Q: How does a binder grip a helical surface where exposed hydrophobic side chains lie among small polar residues and acidic ones? That is the problem on this hemerythrin-like domain-containing protein from Ancylomarina.

The target is: MEFSYQAPEKKVETIETYKSWDLDKLMAYIEKQYHQKIKTDINELIPPIDKVVRVHGESHPHLPAVRNLFLQLVAELNEHIKKEETIFNLIDDIKVDDNILNFELSSLAGNHLAFESVFENISELTNQFTAPEGACRTYKLVYDLLRTFNEKLNHYRELEHDVLFEKIKK

The starting minibinder, 77 residues long, is: SNKNDKYAPAYRISFEVLSKEGVVIRTQIDLAIEGYGDPMDREQLAEHLTEQMTKIYKEPMTVRVFSATLIHERKLK

A: The structures and binding outcomes here all come from computer prediction, not measurement. Initially, the binder's helix 1 and strand 2 meet target F103, strand 2 hydrogen-bonds to target S106 and S107, and strand 3 lies against target L113 and E116. Each step is compared with the parent sequence, the best design so far.

Q: Is predicted binding stronger or weaker with D41N/H72K?

A: Stronger, so this becomes the parent sequence. On strand 3, histidine hydrogen-bonds to target E116, whereas lysine forms salt bridges with E116 and E120. A positive charge plausibly suits this acidic patch. Loop residue 41 has no lasting target contact, though neither mutation is tested alone.

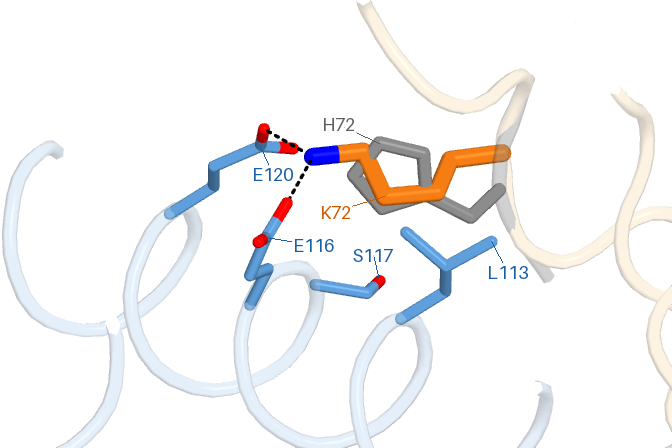
H72K beside target L113, E116, S117 and E120, with the old side chain gray, the new one orange and target residues blue. The close-ups each come from a single predicted structure, whose polar contacts are dashed; some don't hold up in repeat predictions, and the text doesn't count them.

Q: Does R26L/M53A raise, lower or preserve predicted binding?

A: Lowers it sharply, leaving no reliable bound arrangement. In the parent sequence, M53 on helix 1 rests against target F103, while R26 on strand 2 grazes F103 and E104. Alanine may be too short to cover that aromatic ring.

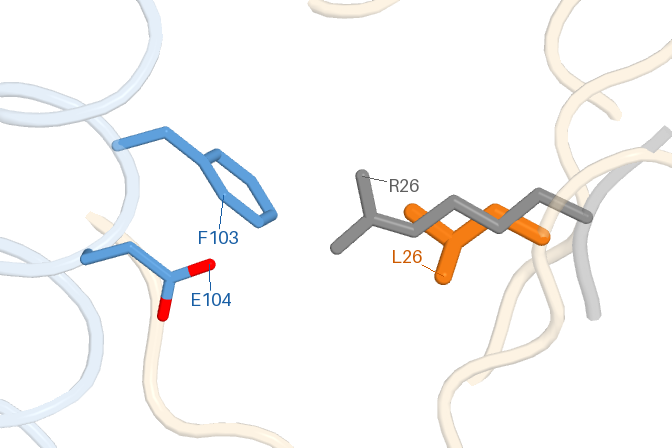
R26L overlaid on the parent's pose, near target F103 and E104.

Q: Is the target expected to be bound less tightly after R26Y/E34L/K55Y?

A: Yes, much less tightly, and the binder cannot be placed with confidence. Beforehand, E34 on strand 2 shares a backbone hydrogen bond with target S106, K55 on helix 1 leans on target N99, and R26 is marginal. Which replacement does the damage is unclear.

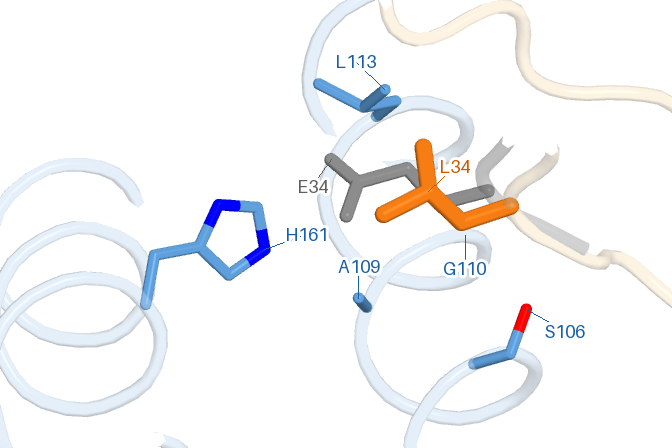
E34L with target S106, A109, G110, L113 and H161.

Q: Is the computed effect of N4K/E34S/R42Q on affinity positive, negative or null?

A: Positive, and all three are carried forward. S34 keeps the backbone bond to target S106 and the contact with A109, neither of which needs glutamate's charge. Positions 4, in a loop, and 42, on helix 1, stay off the target. Elsewhere, binder K6 gains a salt bridge to target D162, and binder Y7 reaches target L113 and R157, so the benefit may be indirect.

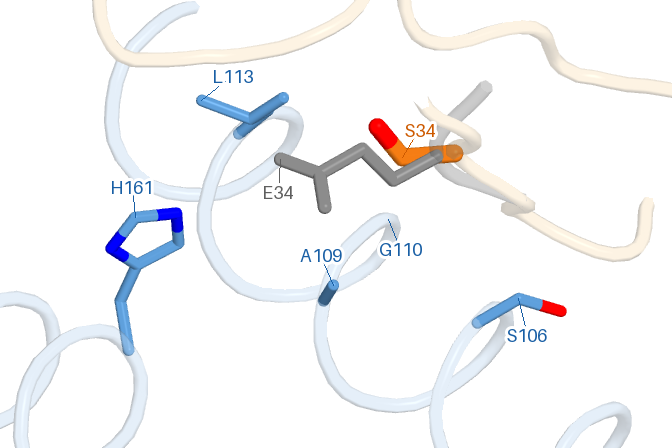
E34S with target S106, A109, G110, L113 and H161.

Q: Stronger or weaker: what is predicted for I25L/G35R/H48Y?

A: Neither; about equal, so the parent sequence stays. Positions 25 and 35 on strand 2 and 48 on helix 1 make no consistent contact before or after. Binder L49 and Q52 settle onto target F103 without evident benefit.

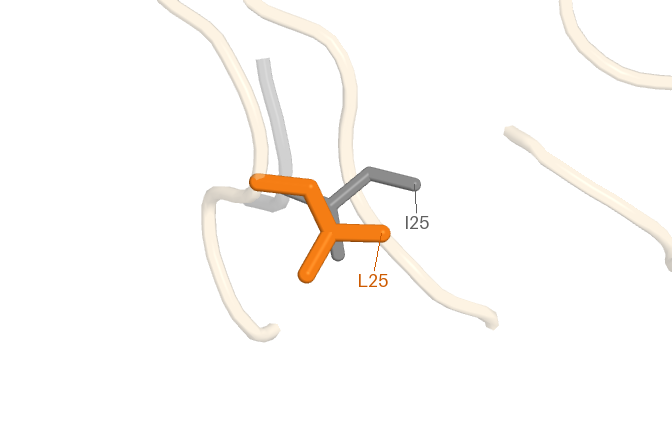
I25L, with no target residue near enough to draw.

Q: Does K3R/I33V/K72R raise, lower or preserve modelled binding?

A: Lowers it greatly. On strand 2, I33 sits against target F103 and S106, but the shorter valine loses F103. R72 only brushes target E120, where lysine makes a salt bridge, suggesting that charge alone is insufficient. Loop residue 3 stays clear of the target, and the recent contacts of binder K6 and Y7 disappear. Any of these losses could contribute.

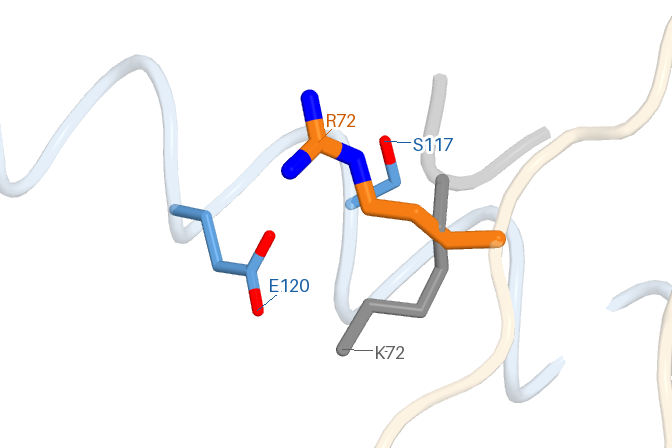
K72R near target S117 and E120.

Q: Will M53I/K75Y loosen the predicted binding?

A: Yes, considerably. Unlike methionine, I53 fails to engage target F103, perhaps because a branched side chain lacks the reach of a long, flexible one. On strand 3, Y75 skims target E116, where lysine has no stable contact.

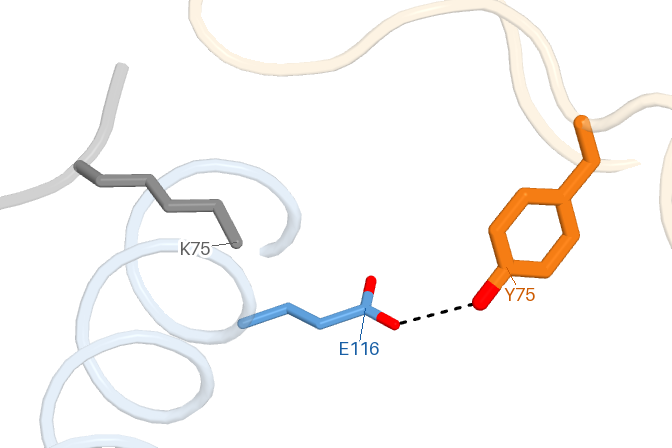
K75Y near target E116, with the parent overlaid on the new pose.

Q: Is the effect of F15Y/A32L on predicted affinity positive, negative or null?

A: Strongly negative. Residue 15 on strand 1 grazes target F103 either way. On strand 2, L32 keeps alanine's backbone bond to target S107 and adds contact with N111 and A114, while binder K6 and Y7 lose contacts. The added bulk or hydroxyl may disturb the fit, but the local contacts do not explain the drop.

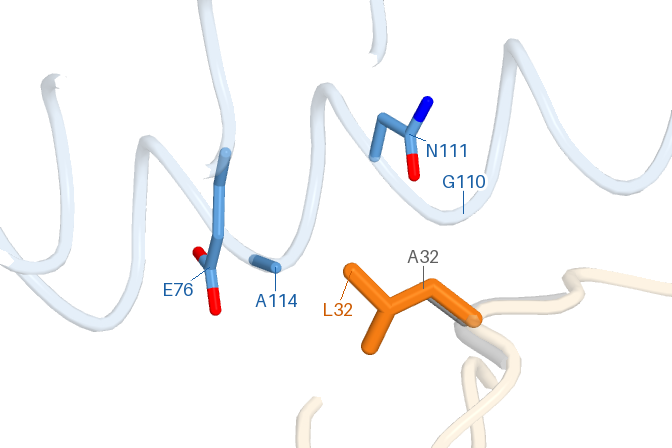
A32L among target E76, G110, N111 and A114.

Q: Is modelled binding stronger or weaker for I56Q/K58H?

A: Far weaker. Q56 on helix 1 still meets target N99, I100 and F103, but puts a polar amide against a largely hydrophobic patch. In the adjoining loop, H58 trades lysine's salt bridge with target D97 for a hydrogen bond. Both changes could cost binding, and binder Y7 also loses contacts.

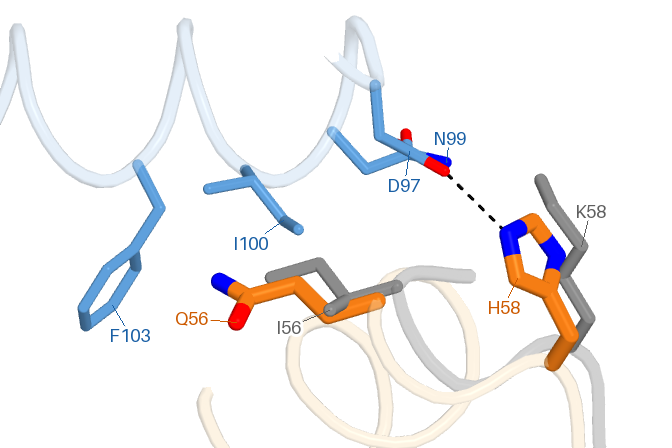
I56Q/K58H with target D97, N99, I100 and F103.

Q: Does I71P/K72R raise, lower or preserve computed binding?

A: Lowers it steeply, with no dependable complex. In the parent sequence, I71 touches target A114 and K72 pairs with target E120. Proline lacks a backbone NH and may distort strand 3, though K72R also appears in an earlier setback.

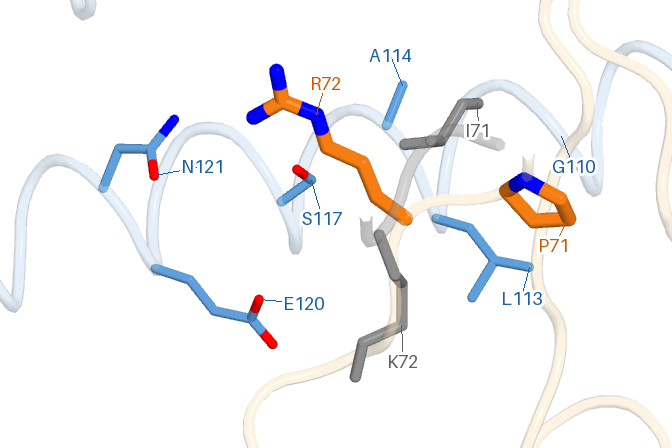
I71P/K72R overlaid on the parent's pose, near target L113, A114, S117 and E120.

Q: Is the target predicted to be held less tightly after R26M/Y36F/K72P?

A: Yes, far less tightly, and the binder's placement is uncertain. Proline cannot make lysine's salt bridge to target E120 and may bend strand 3. On strand 2, R26 has only glancing contact beforehand and Y36 none that persists, but their replacements could still matter.

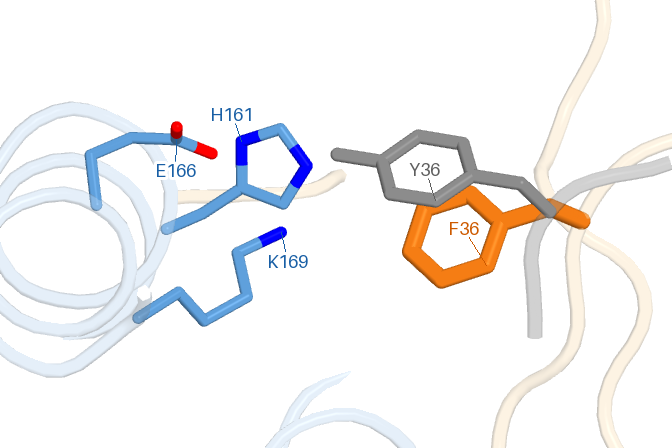
Y36F overlaid on the parent's pose, near target H161, E166 and K169.

Q: Positive, negative or null: how does F15Y/Y36E affect expected affinity?

A: Very negative. Residue 15 still skims target F103, and residue 36 remains unengaged. The binder shifts, losing contacts from K6 and Y7 while gaining others, including a salt bridge from its D30 to target K83. The contacts offer no clear cause.

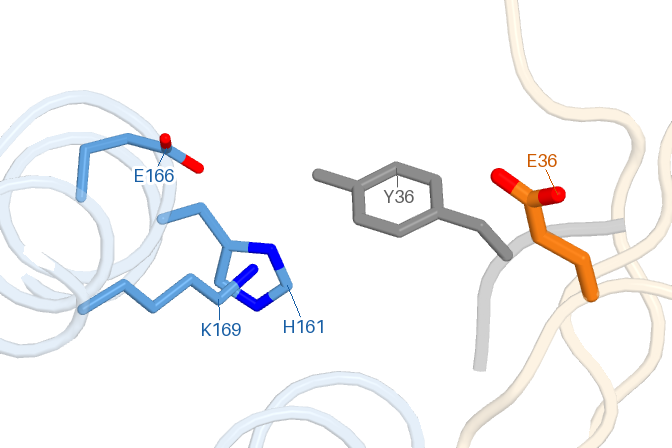
Y36E near target H161, E166 and K169.

Q: Does P9F/H48Y make predicted binding stronger or weaker?

A: Stronger, and both enter the parent sequence. Neither position 9 on strand 1 nor 48 on helix 1 holds the target, before or after. The binder shifts, bringing its I29 onto target F103 and its D30 to target S107 and G110, while K6 and Y7 lose contacts. The gain seems to come from this reseating. H48Y also appears in a neutral step, but nothing isolates P9F.

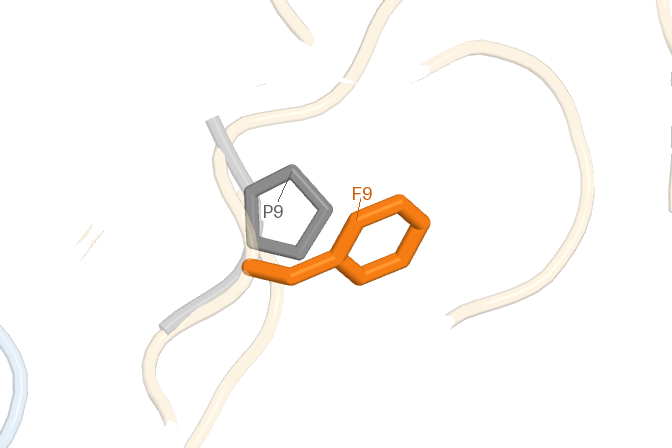
P9F, with no target residue near enough to draw.

Q: Does D30Y/R74A raise, lower or preserve predicted binding?

A: Roughly preserves it, and the parent sequence stays. On strand 2, Y30 keeps the backbone bond to target S107, swaps a hydrogen bond to N111 for one to E76, and reaches A114. On strand 3, A74 gives up arginine's contact with target L113 and salt bridge to E116, but also removes a positive charge near target R157. Gains and losses may cancel.

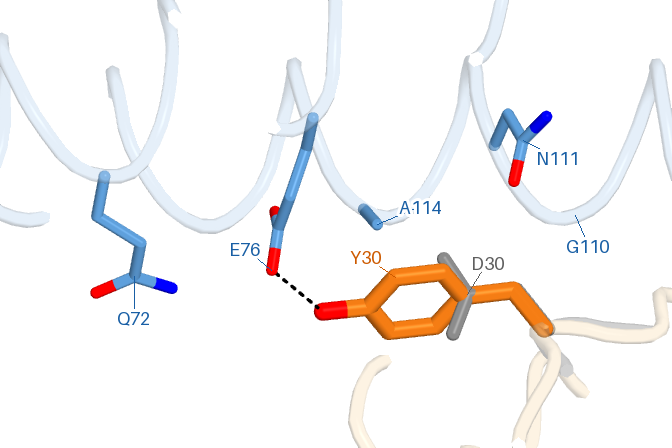
D30Y among target Q72, E76, G110, N111 and A114.

Q: Will modelled binding be less tight after A10E/L49I?

A: Yes, by a wide margin, and no trustworthy pose emerges. In the parent sequence, A10 on strand 1 meets target L113, and L49 on helix 1 meets target F103. A carboxylate against leucine or altered branching beside the ring could each be responsible.

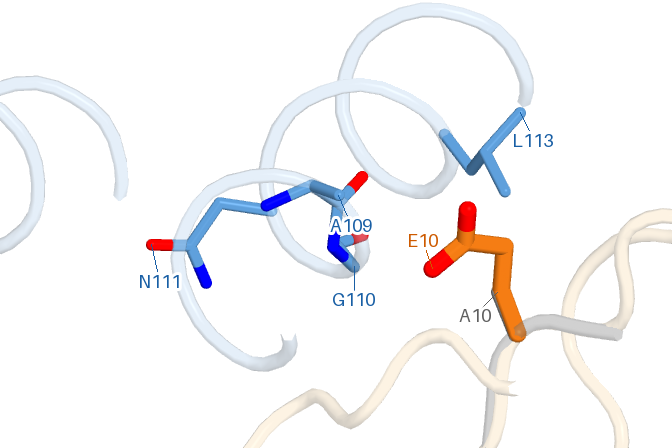
A10E overlaid on the parent's pose, near target A109, G110, N111 and L113.

Q: Is the predicted effect of A32Y/M53N/R74L positive, negative or null?

A: Heavily negative, with no convincing placement. Tyrosine may crowd the spot where binder A32 now bonds to the backbone of target S106. Asparagine replaces a hydrophobic partner of target F103, and leucine cannot keep the salt bridge to target E116. Their effects cannot be separated.

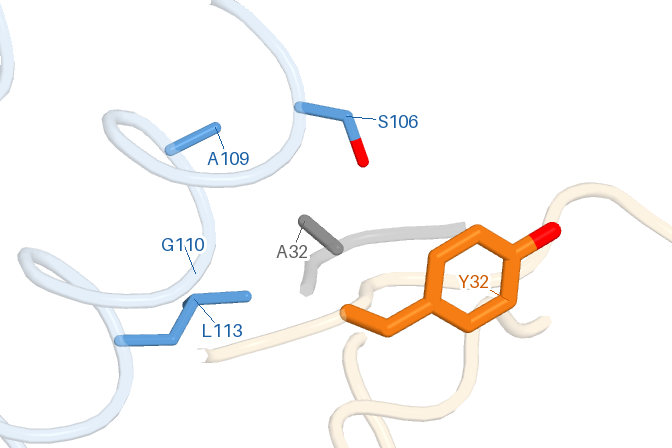
A32Y overlaid on the parent's pose, near target S106, A109, G110 and L113.

Q: Is computed binding stronger or weaker with R12N/D30Q?

A: Neither; about equal, so these mutations are not kept. On strand 1, N12 loses arginine's salt bridge to target E76. Binder Q30 gains a hydrogen bond to that glutamate while retaining the bonds to target S107 and N111, which may compensate.

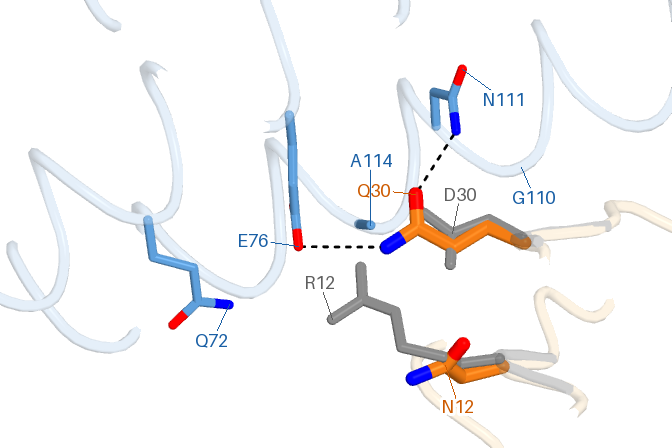
R12N/D30Q with target Q72, E76, G110, N111 and A114.

Q: Which design is best overall?

A: The one carrying N4K/P9F/E34S/D41N/R42Q/H48Y/H72K. It is predicted to bind far better than the start, with a confidently modelled interface.

Its sequence is: SNKKDKYAFAYRISFEVLSKEGVVIRTQIDLAISGYGDPMNQEQLAEYLTEQMTKIYKEPMTVRVFSATLIKERKLK

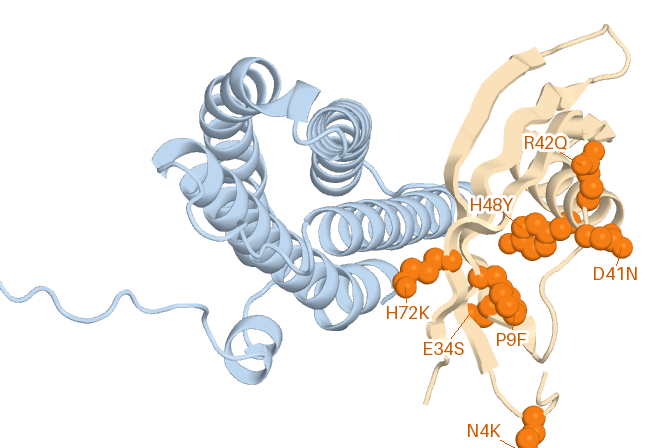
The whole final complex, with the target pale blue, the binder pale orange and side chains that differ from the start as orange spheres.

Q: What does this target want from a binder?

A: The predictions favor hydrophobic cover for target F103 from binder I29, L31, L49, M53 and I56. Every variant replacing M53 fares much worse, though always alongside other mutations. They also favor strand 2 lying close enough for backbone bonds to target S106 and S107, with a small residue at binder position 32, and a small nonpolar one at 10 against target L113. At the edges, they favor lysines at 58 and 72 for target D97 and E120. Binder positions 12, 30 and 74 look more tolerant, at least in the pairs tried, and residues outside the interface may influence how the binder sits.

The predictions argue against shortened or polar replacements around target F103, proline in strand 3, arginine at binder position 72, bulk at 32 and charge at 10, although each warning is inferred from combined mutations.